# Substitutions in a minibinder against Ribonuclease T

The target, Ribonuclease T from Xylella fastidiosa: MMNQSITPPTHPPMSQRFRGYLPVVVDVETGGFNWNHHALLEIACIPIEMDDTGRLYPGEVTSTHVIPAPGTDIDPKSLEVTGIILDHPFRFAKEEKLALEHIFTPVRTTMKKYKCQRAILVGHNAHFDLNFLNAAVTRTAYKRNPFHQFSVFDTVTLAGMAYGQTVLARAVQAAGLDWNAADAHSAVYDAEKTAHLFCTITNIWPLMVAG

The starting binder, 67 residues long: MGKYDKHLEELREQAPDYTPKQFRYTYRSALREMRRTLPEEEFREAKAKLEEVKREFEELMRRKRRQ

Folding the sequences together gives this model.
């Protein structure tokens, strides 16, 4: 037995882990289910970070309330579900283009930190969030969108495979994370739980195909 | 006068018409704004005033349930 050293396992850097994509959790609150007609009302994002051992963890949340874009609608049922009050004294909403700049700035900064070429949206039913994000980008003609237009990581599918649970609250609990139903339907709360869920699942399954 | 004293008074005036979910949403928005904008000492003072408004709301909700 002539091997005198054991090289510790290496982990791929974030730039390679997802083929140049930085995972970024996005959660939206909206005026309804139709991204072509309903307002974007709140958005939160959480870039995913990597520690020195290659484990993923949620980064800092960035969020904003959004002034309903001209020409969009708000279904009163959506406000009832979320508890959003559009004129409460602490809303401090931004116009939609400014909200996008606020959200996308830390995403681009984190992409530079990890040398990633694009962001990939992580969400629970992720195309709902992506479609509202893309509609807002189109309405505002925002030029510096870092997100892939079509590709997502969907925690519905990940949690369905890992735990047999597709509802966010159940998936979070199955992952051993706490859940408070009174806090649900806040963009920040749901984004934070989705980010922890994503990291918990993906940390169980490191890159299975070593190069 | 603290930076958010007018906002806290306005919240106190509106809150009797809120549901518990609406108040919790609004409370979290206030806390996040205060944390983002205030130095630590001012944040603690503003948060204490917000907690007073929260306690008043919770008492109002208890009275409504007893009726």
């Amino acid at each position: 037995m002539m091997n005198q050293s054991i090289t510790p396992p290496t982990h791929p850097p974030m730039s390679q882990r997802f083929r140049g994509y930085l995972p970024v959790v996005v959660d939206v609150e909206t005026g309804g289910f139709n991204w072509n007609h309903h307002a974007l009302l709140e958005i939160a994002c959480i870039p995913i970070e990597m520690d020195d051992t290659g484990r993923l963890y949620p980064g800092e949340v960035t969020s904003t309330h959004v002034i309903p874009a001209p020409g969009t609608d708000i279904d009163p049922k959506s406000l009832e579900v979320t508890g959003i009050i559009l004129d409460h004294p602490f809303r401090f909403a931004k116009e939609e283009k400014l909200a996008l700049e606020h959200i996308f700035t830390p995403v681009r900064t984190t992409m530079k930190k990890y040398k990633c070429q694009r962001a990939i949206l992580v969400g629970h039913n992720a195309h709902f969030d992506l479609n509202f994000l893309n509609a807002a980008v189109t309405r505002t003609a925002y030029k510096r969108n870092p997100f892939h237009q079509f590709s997502v990581f969907d925690t519905v599918t990940l949690a369905g495979m890992a735990y047999g649970q597709t509802v966010l609250a159940r998936a979070v609990q199955a992952a051993g994370l706490d859940w408070n139903a009174a806090d649900a339907h806040s963009a920040v709360y749901d984004a934070e739980k989705t980010a922890h869920l994503f990291c918990t699942i993906t940390n169980i399954w490191p890159l299975m195909v070593a190069g | 006068m603290g930076k958010y004293d007018k906002h806290l008074e306005e919240l106190r005036e509106q809150a009797p018409d809120y549901t518990p979910k609406q108040f919790r949403y609004t409370y979290r928005s206030a806390l996040r704004e205060m944390r983002r904008t205030l130095p630590e000492e001012e944040f603690r003072e503003a948060k204490a005033k917000l907690e007073e408004v929260k306690r008043e709301f919770e008492e109002l909700m208890r009275r409504k349930r007893r009726q």

The site centred on the target stretch from Thr82 to Phe92. The binder's Tyr4 and first helix gathered around target Pro89, Phe90 and Phe92. Its second helix ran past target Gly83 and Ile85, reaching Glu42, His65, Asp183 and Val188. Every structure and binding outcome here was computed, with nothing measured.

Each trial modified the best design so far, the incumbent, and was judged against it.

## Trial 1: Gln22→Ala/Ala30→Thr

Computationally, the binder carrying Gln22→Ala/Ala30→Thr bound far less favorably than the starting design. In helix 2, Gln22 had rested against target Gly83 and Ile85, and Ala30 against target Phe90. The variant could not be placed reliably. Trimming the glutamine may have left a gap, or the branched threonine may have crowded the ring.

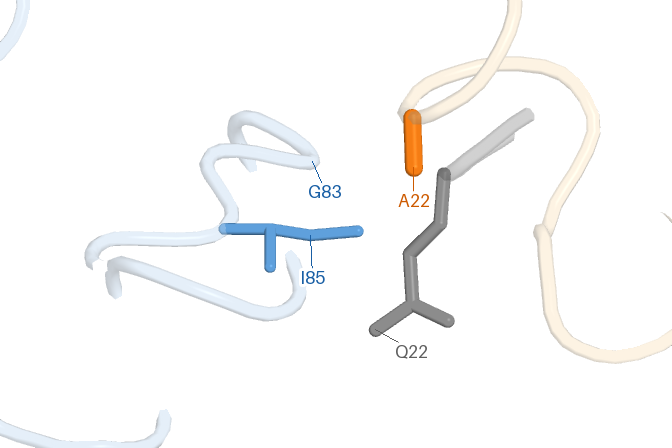
Gln22→Ala near target Gly83 and Ile85, with the old side chain gray, the new one orange and target residues blue. The close-ups each come from a single predicted structure, whose polar contacts are dashed; the text goes by what most predictions agree on, which may be fewer bonds.

## Trial 2: His7→Tyr/Gln14→Asp/Gln22→Ala

His7→Tyr/Gln14→Asp/Gln22→Ala was a large predicted impairment. In helix 1, His7 had lain against target Pro89, Phe90 and Phe92, while Gln14 grazed target Asp87. No dependable pose emerged. An aspartate near Asp87 could be repulsive, and Gln22→Ala had now appeared in both setbacks, though never alone.

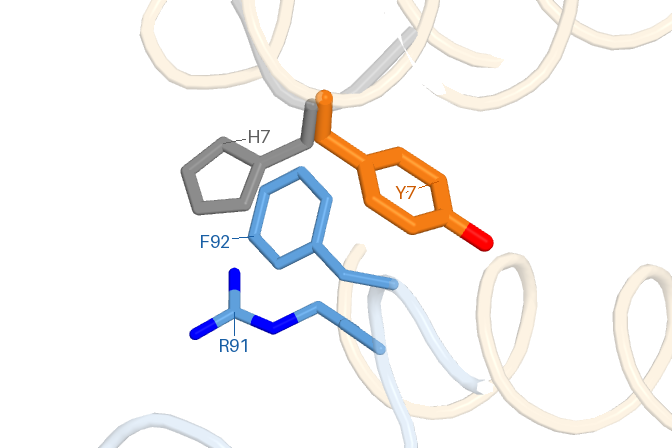
His7→Tyr with target Arg91 and Phe92, the old binder superposed on the new pose.

## Trial 3: His7→Asn/Tyr25→Ala/Arg32→Tyr

With His7→Asn/Tyr25→Ala/Arg32→Tyr, predicted binding moved in neither direction, and the incumbent stayed. In helix 2, Ala25 gave up the tyrosine's hydrogen bonds to target Glu42 and His65 and most of its packing. Meanwhile Asn7 and Tyr32 hydrogen-bonded to the target backbone at Pro89 and Ser63, respectively, and binder Arg28 bonded to target Ser186. These gains may have offset the loss.

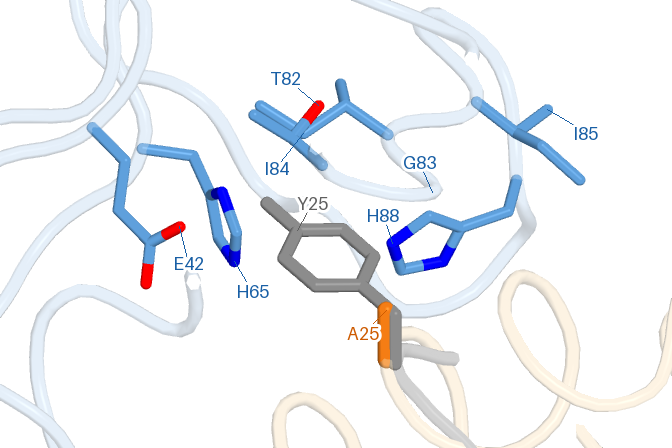
Tyr25→Ala among target Glu42, His65, Gly83 and Ile84.

## Trial 4: Arg24→Leu/Tyr25→Leu/Glu33→Met

In the model, the binder carrying Arg24→Leu/Tyr25→Leu/Glu33→Met bound less favorably than the incumbent. Leu24 still touched target Asp183 but could not replace the arginine's salt bridge. Leu25 met target Gly83 and Ser186 without bonding to Glu42 or His65, and Met33 kept the glutamate's contact with target Phe92. Helix 2 had probably become too greasy opposite polar partners.

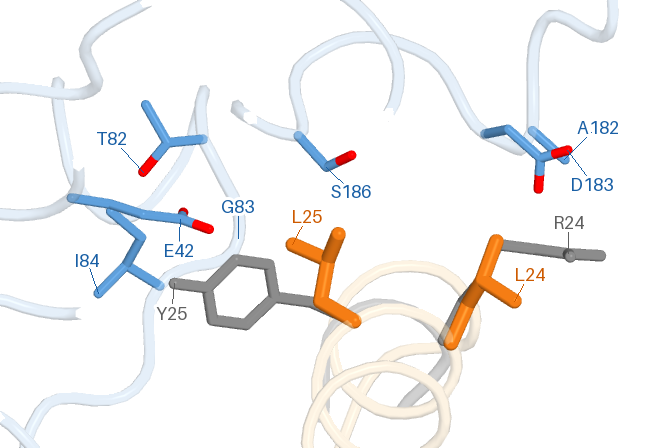
Tyr25→Leu and Arg24→Leu with target Glu42, Gly83, Asp183 and Ser186.

## Trial 5: Glu10→Val/Arg24→Tyr/Glu33→Tyr

Glu10→Val/Arg24→Tyr/Glu33→Tyr was a predicted impairment. Val10 and Tyr33 preserved the packing against target Pro89 and Phe92, respectively. Tyr24, however, let go of target Ala182 and Asp183, and binder Ser29 traded its hydrogen bond with target His65 for one to the Phe90 backbone. The missing salt bridge was again a plausible cost.

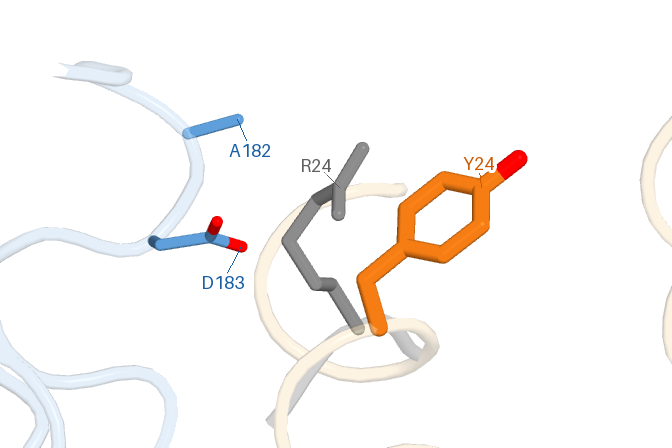
Arg24→Tyr beside target Ala182 and Asp183.

## Trial 6: Glu33→Phe/Val53→Ile/Arg65→Ala

For Glu33→Phe/Val53→Ile/Arg65→Ala, the direction of predicted binding was downward. Phe33 stayed on target Phe92, but binder Tyr4 lost its contact with that ring, perhaps through crowding. A new salt bridge from binder Arg32 to target Glu192 did not rescue the design. Binder positions 53 and 65, in helix 3, made no lasting target contact before or after, so any effect there was presumably indirect.

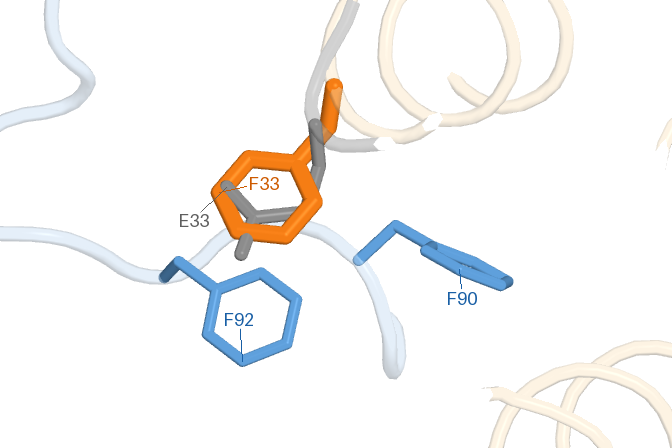
Glu33→Phe beside target Phe90 and Phe92.

## Trial 7: Arg24→Asn/Tyr25→Phe

The binder carrying Arg24→Asn/Tyr25→Phe was computed to bind less well than the incumbent. Asn24 replaced the salt bridge with hydrogen bonds to target Asp183 and the Ala182 backbone. Phe25 found packing around target Gly83, His185 and Ser186 but, lacking a hydroxyl, lost the bonds to Glu42 and His65. Either the missing charge or the missing hydroxyl could have been responsible.

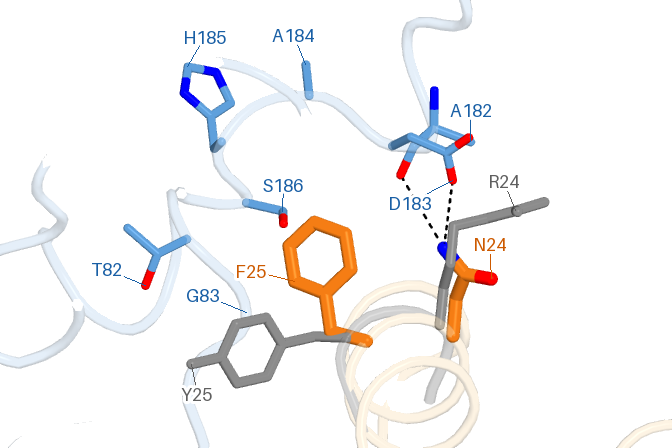
Tyr25→Phe and Arg24→Asn with target Gly83, Ala182, Asp183, His185 and Ser186.

## Trial 8: His7→Leu/Glu10→Trp/Arg32→Asn

His7→Leu/Glu10→Trp/Arg32→Asn brought a severe predicted impairment. His7 and Glu10 had both leaned on target Pro89, and Arg32 on target Val188. Tryptophan may have been too bulky beside the proline, but the modelled complex was too uncertain to assign new contacts.

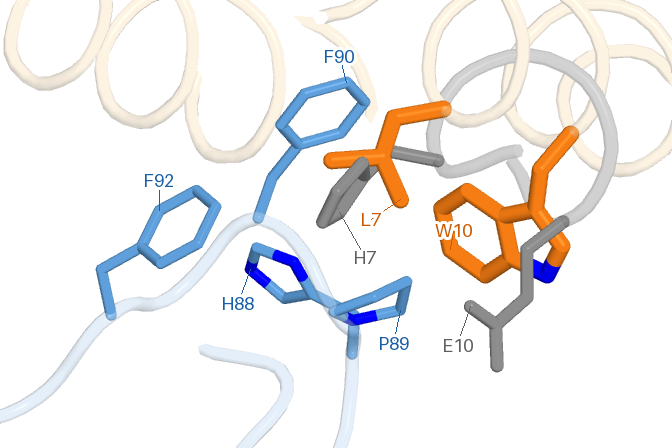
His7→Leu and Glu10→Trp near target His88, Pro89, Phe90 and Phe92.

## Trial 9: Tyr18→Met/Arg32→Phe

With Tyr18→Met/Arg32→Phe, predicted binding probably went down. Met18, in the loop before helix 2, retained the tyrosine's contact with target Ile85. Phe32 kept target Val188 and added Val61 and Ser63. These contacts offered no obvious reason for a decline.

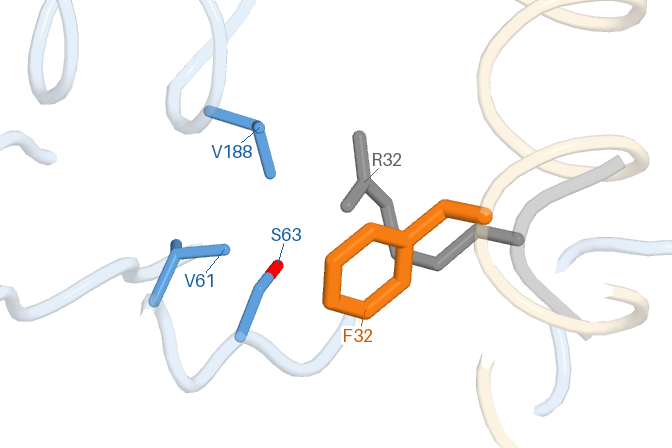
Arg32→Phe with target Val61, Ser63 and Val188.

## Trial 10: Arg28→His/Arg32→Phe

Computationally, the binder carrying Arg28→His/Arg32→Phe bound slightly more favorably, and it became the incumbent. His28, in helix 2, exchanged a salt bridge with target Asp183 for a hydrogen bond. Phe32 again spread across target Val61, Ser63 and Val188, a largely nonpolar patch suited to a ring. Since trial 9 shared Phe32, the difference suggested that His28 helped, that Met18 had hurt, or both.

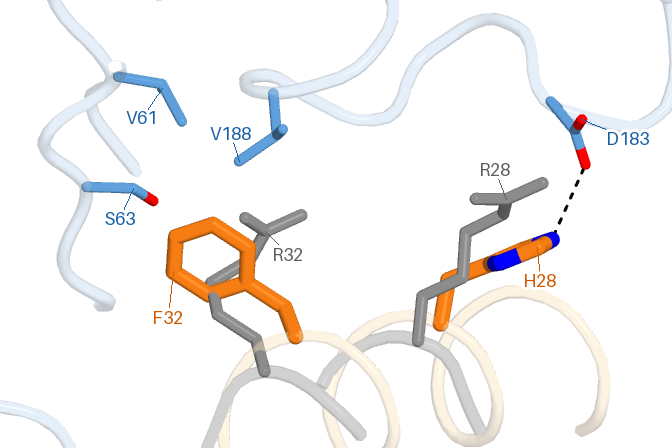
Arg32→Phe and Arg28→His with target Val61, Ser63, Asp183 and Val188.

## Trial 11: Gln14→Arg/Tyr25→His

Gln14→Arg/Tyr25→His was a predicted wash and was not kept. Arg14 formed a salt bridge with target Asp87, which the glutamine had only brushed. His25 preserved the hydrogen bond to target Glu42 and the packing on Gly83 and Ile84, while trading contact with His65 for Ser186. Histidine thus looked a workable stand-in for tyrosine, unless opposing effects had cancelled.

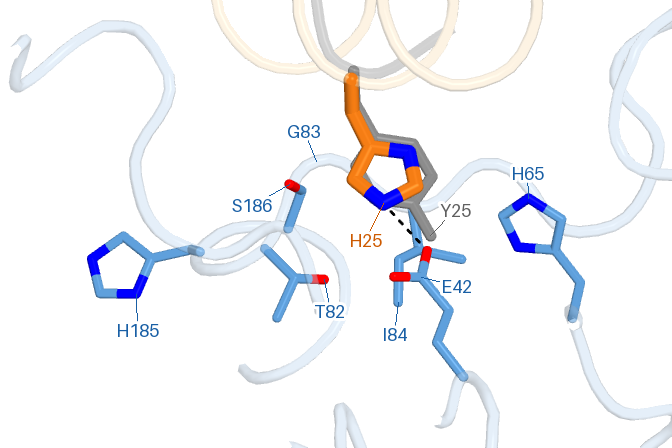
Tyr25→His among target Glu42, His65, Gly83, Ile84 and Ser186.

## Trial 12: Ala30→Ile/Glu33→Val

Ala30→Ile/Glu33→Val sent predicted binding sharply downward. Ala30 and Glu33 had sat against target Phe90 and Phe92, respectively, and the variant had no trustworthy placement. As with threonine in trial 1, a larger side chain at position 30 may not have fitted. Both new residues also branch at the beta carbon, which can strain a helix.

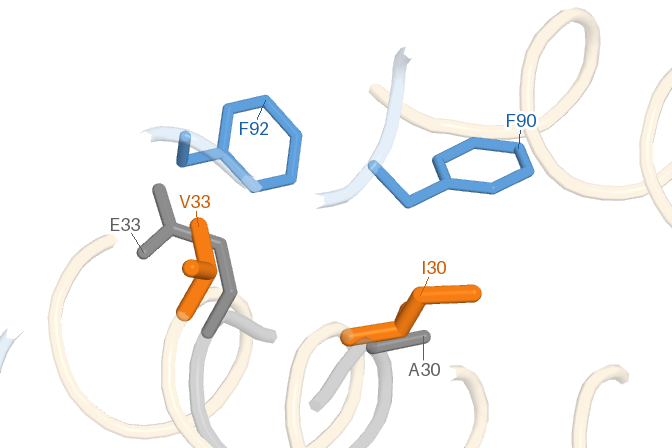
Ala30→Ile and Glu33→Val beside target Phe90 and Phe92.

## Trial 13: His7→Asn/Lys21→Arg/Lys54→Glu

The binder carrying His7→Asn/Lys21→Arg/Lys54→Glu was predicted to bind slightly better and became the incumbent. Asn7 gave up the histidine's contact with target Phe92, stayed on Phe90 and hydrogen-bonded to the Pro89 backbone, as in trial 3. Arg21, early in helix 2, kept the lysine's bond to the target Val81 backbone and its packing on Thr82 and Gly83. Position 54, in helix 3, remained off the interface. The asparagine's bond was the most visible gain, though its contribution was not isolated.

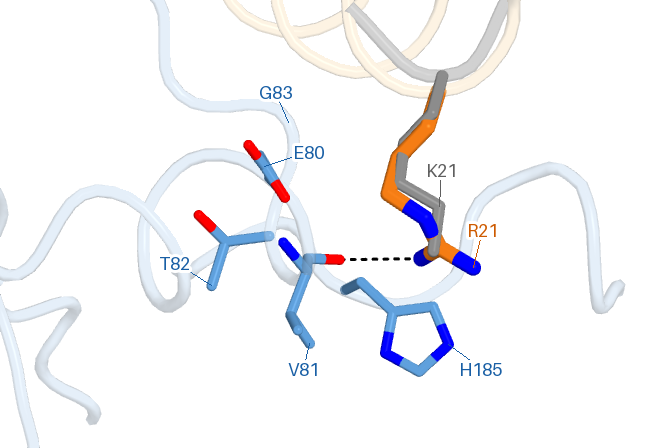
Lys21→Arg near target Val81, Thr82 and Gly83.

## Trial 14: Thr26→Met/Ala30→His

Thr26→Met/Ala30→His was a large computed impairment. The original small residues, a turn apart on helix 2, had fitted against target His88 and Phe90. Enlarging both left no credible pose, perhaps because the helix could no longer sit close to the target loop.

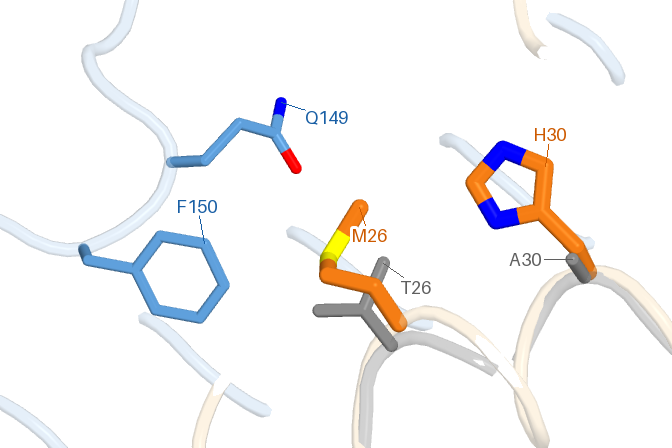
Thr26→Met and Ala30→His with target Gln149 and Phe150, the old binder superposed on the new pose.

## Trial 15: Tyr4→Ile/Tyr18→Leu

For Tyr4→Ile/Tyr18→Leu, the predicted direction was steeply downward. Both tyrosines lay in binder loops, Tyr4 against target Phe90 and Phe92 and Tyr18 against target Ile85. Smaller aliphatic groups may have failed to replace those broad ring surfaces, although the new arrangement was too doubtful to interpret.

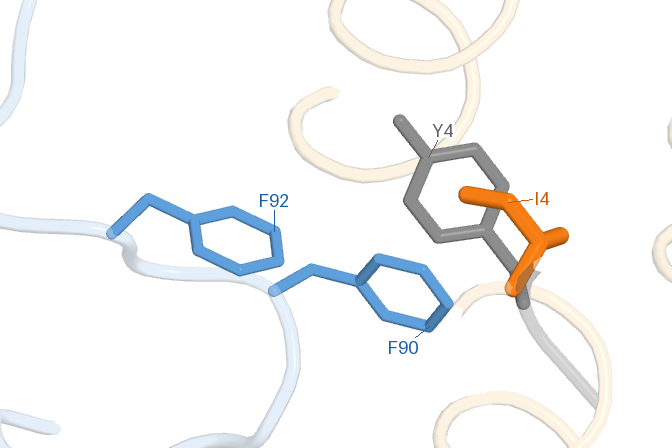
Tyr4→Ile beside target Phe90 and Phe92.

## Trial 16: Tyr25→His/Glu33→Ile

In the model, the binder carrying Tyr25→His/Glu33→Ile bound more favorably, and both substitutions were carried forward. His25 again held target Glu42 and shifted its packing from His65 to Ser186. Ile33 put hydrocarbon in place of a charged side chain against target Phe92, while binder His28 lost its packing on target Asp183 but kept the hydrogen bond.

Because His25 had been part of a wash in trial 11, Ile33 was a tempting explanation, but the backgrounds differed. Greasiness was no guarantee either, since Met, Tyr, Phe and Val at position 33 had all appeared in losing combinations.

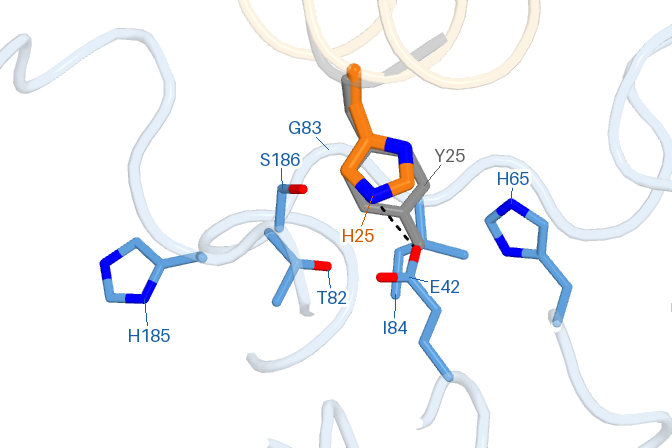
Tyr25→His with target Glu42, His65, Gly83, Ile84 and Ser186.

## Trial 17: His28→Gln/Phe32→His

His28→Gln/Phe32→His was a computed wash, leaving the incumbent in place. Gln28 maintained the hydrogen bond to target Asp183. His32 lost target Val61 but stayed on Val188 and hydrogen-bonded to Ser63, so a polar contact may have compensated for reduced packing.

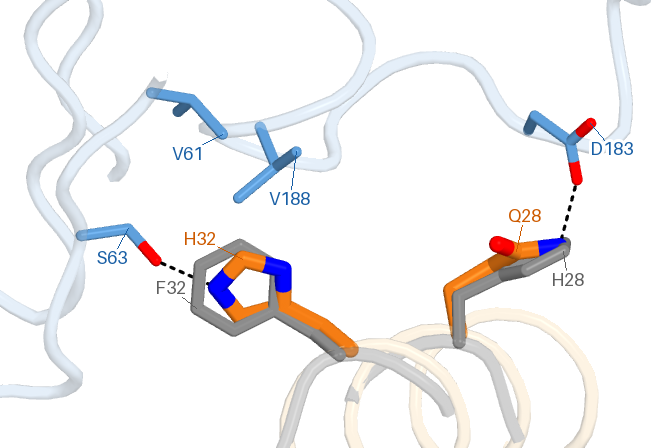
Phe32→His and His28→Gln with target Val61, Ser63, Asp183 and Val188.

## Trial 18: His25→Tyr/Thr26→Leu

With His25→Tyr/Thr26→Leu, predicted binding fell a long way. Tyr25 kept the bond to target Glu42 and regained His65, and Leu26 touched target Ile85 as well as His88. Binder Arg21 lost a hydrogen bond it had acquired to the target Ala184 backbone, but the contacts hardly explained so large a drop. Tyrosine had served in earlier incumbents, which cast suspicion on the added bulk at position 26, as in trial 14.

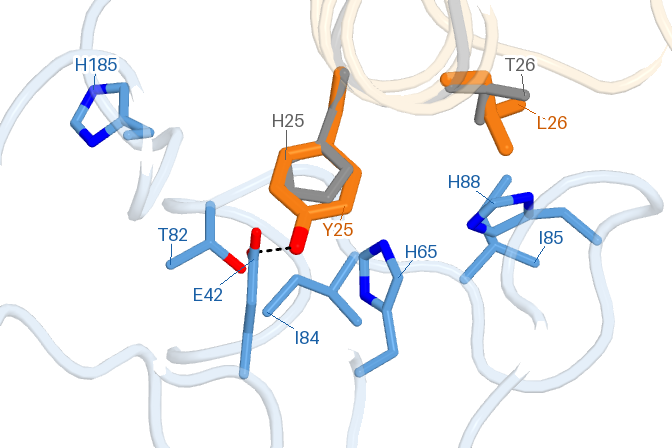
His25→Tyr and Thr26→Leu with target Glu42, His65, Ile85 and His88.

## Trial 19: Gln14→Val/Arg21→Ser/Phe32→Leu

Computationally, the binder carrying Gln14→Val/Arg21→Ser/Phe32→Leu bound far less favorably than the incumbent. Arg21 had been hydrogen-bonding to the target backbone at Val81, Ala181 and Ala184, whereas the short serine merely skimmed the surface. Leu32 retained target Val188 but lost Val61 and Ser63, and position 14 remained marginal. Lost reach at position 21, position 32 or both was the likely cost.

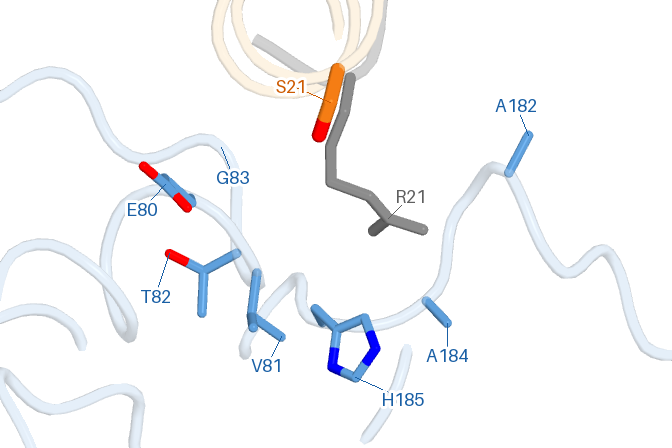
Arg21→Ser near target Val81, Thr82, Gly83 and Ala184.

## The final design

The best design was the one from trial 16: MGKYDKNLEELREQAPDYTPRQFRHTYHSALFIMRRTLPEEEFREAKAKLEEVEREFEELMRRKRRQ

It carried His7→Asn/Lys21→Arg/Tyr25→His/Arg28→His/Arg32→Phe/Glu33→Ile/Lys54→Glu. It was predicted to bind far better than the starting design, with a confidently modelled interface.

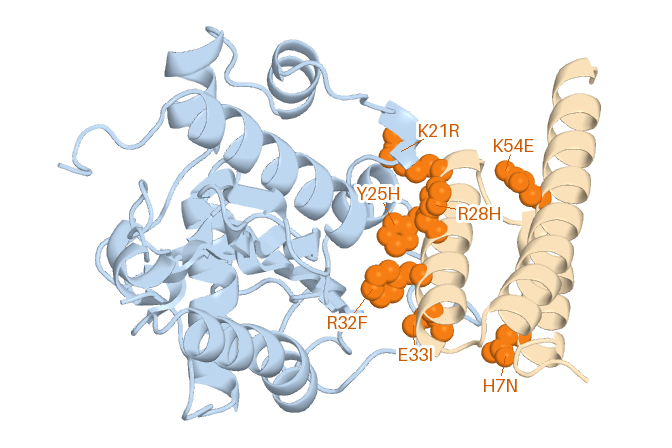
The final complex, with the target pale blue, the binder pale orange and side chains that differ from the start as orange spheres.

## What the target wants from a binder

Substitutions always came in groups, so preferences at single positions are inferences. Around target Phe90 and Phe92, the predictions favored a close nonpolar cover from binder Tyr4, Leu8, Leu11, Ala30, Ile33 and Met34, with Asn7 bonding to the backbone of target Pro89. Binder Tyr18 and Gln22 covered target Ile85.

Along helix 2, they favored polar side chains matched to polar partners: a long donor such as Arg21 for the target backbone, Arg24 for the charge of target Asp183, and His or Gln at position 28 to hydrogen-bond with that same aspartate. Position 25 suited a ring able to bond to target Glu42, although alanine was tolerated in one combination, and binder Ser29 paired with target His65. Position 32 suited an aromatic ring near target Ser63 and Val188.

The predictions argued against enlarging binder Thr26 or Ala30, shortening Arg21 or Gln22, removing the charge at position 24, or making the tyrosines at positions 4 and 18 aliphatic. Above all, they favored keeping side chains small where helix 2 met target His88 and Phe90.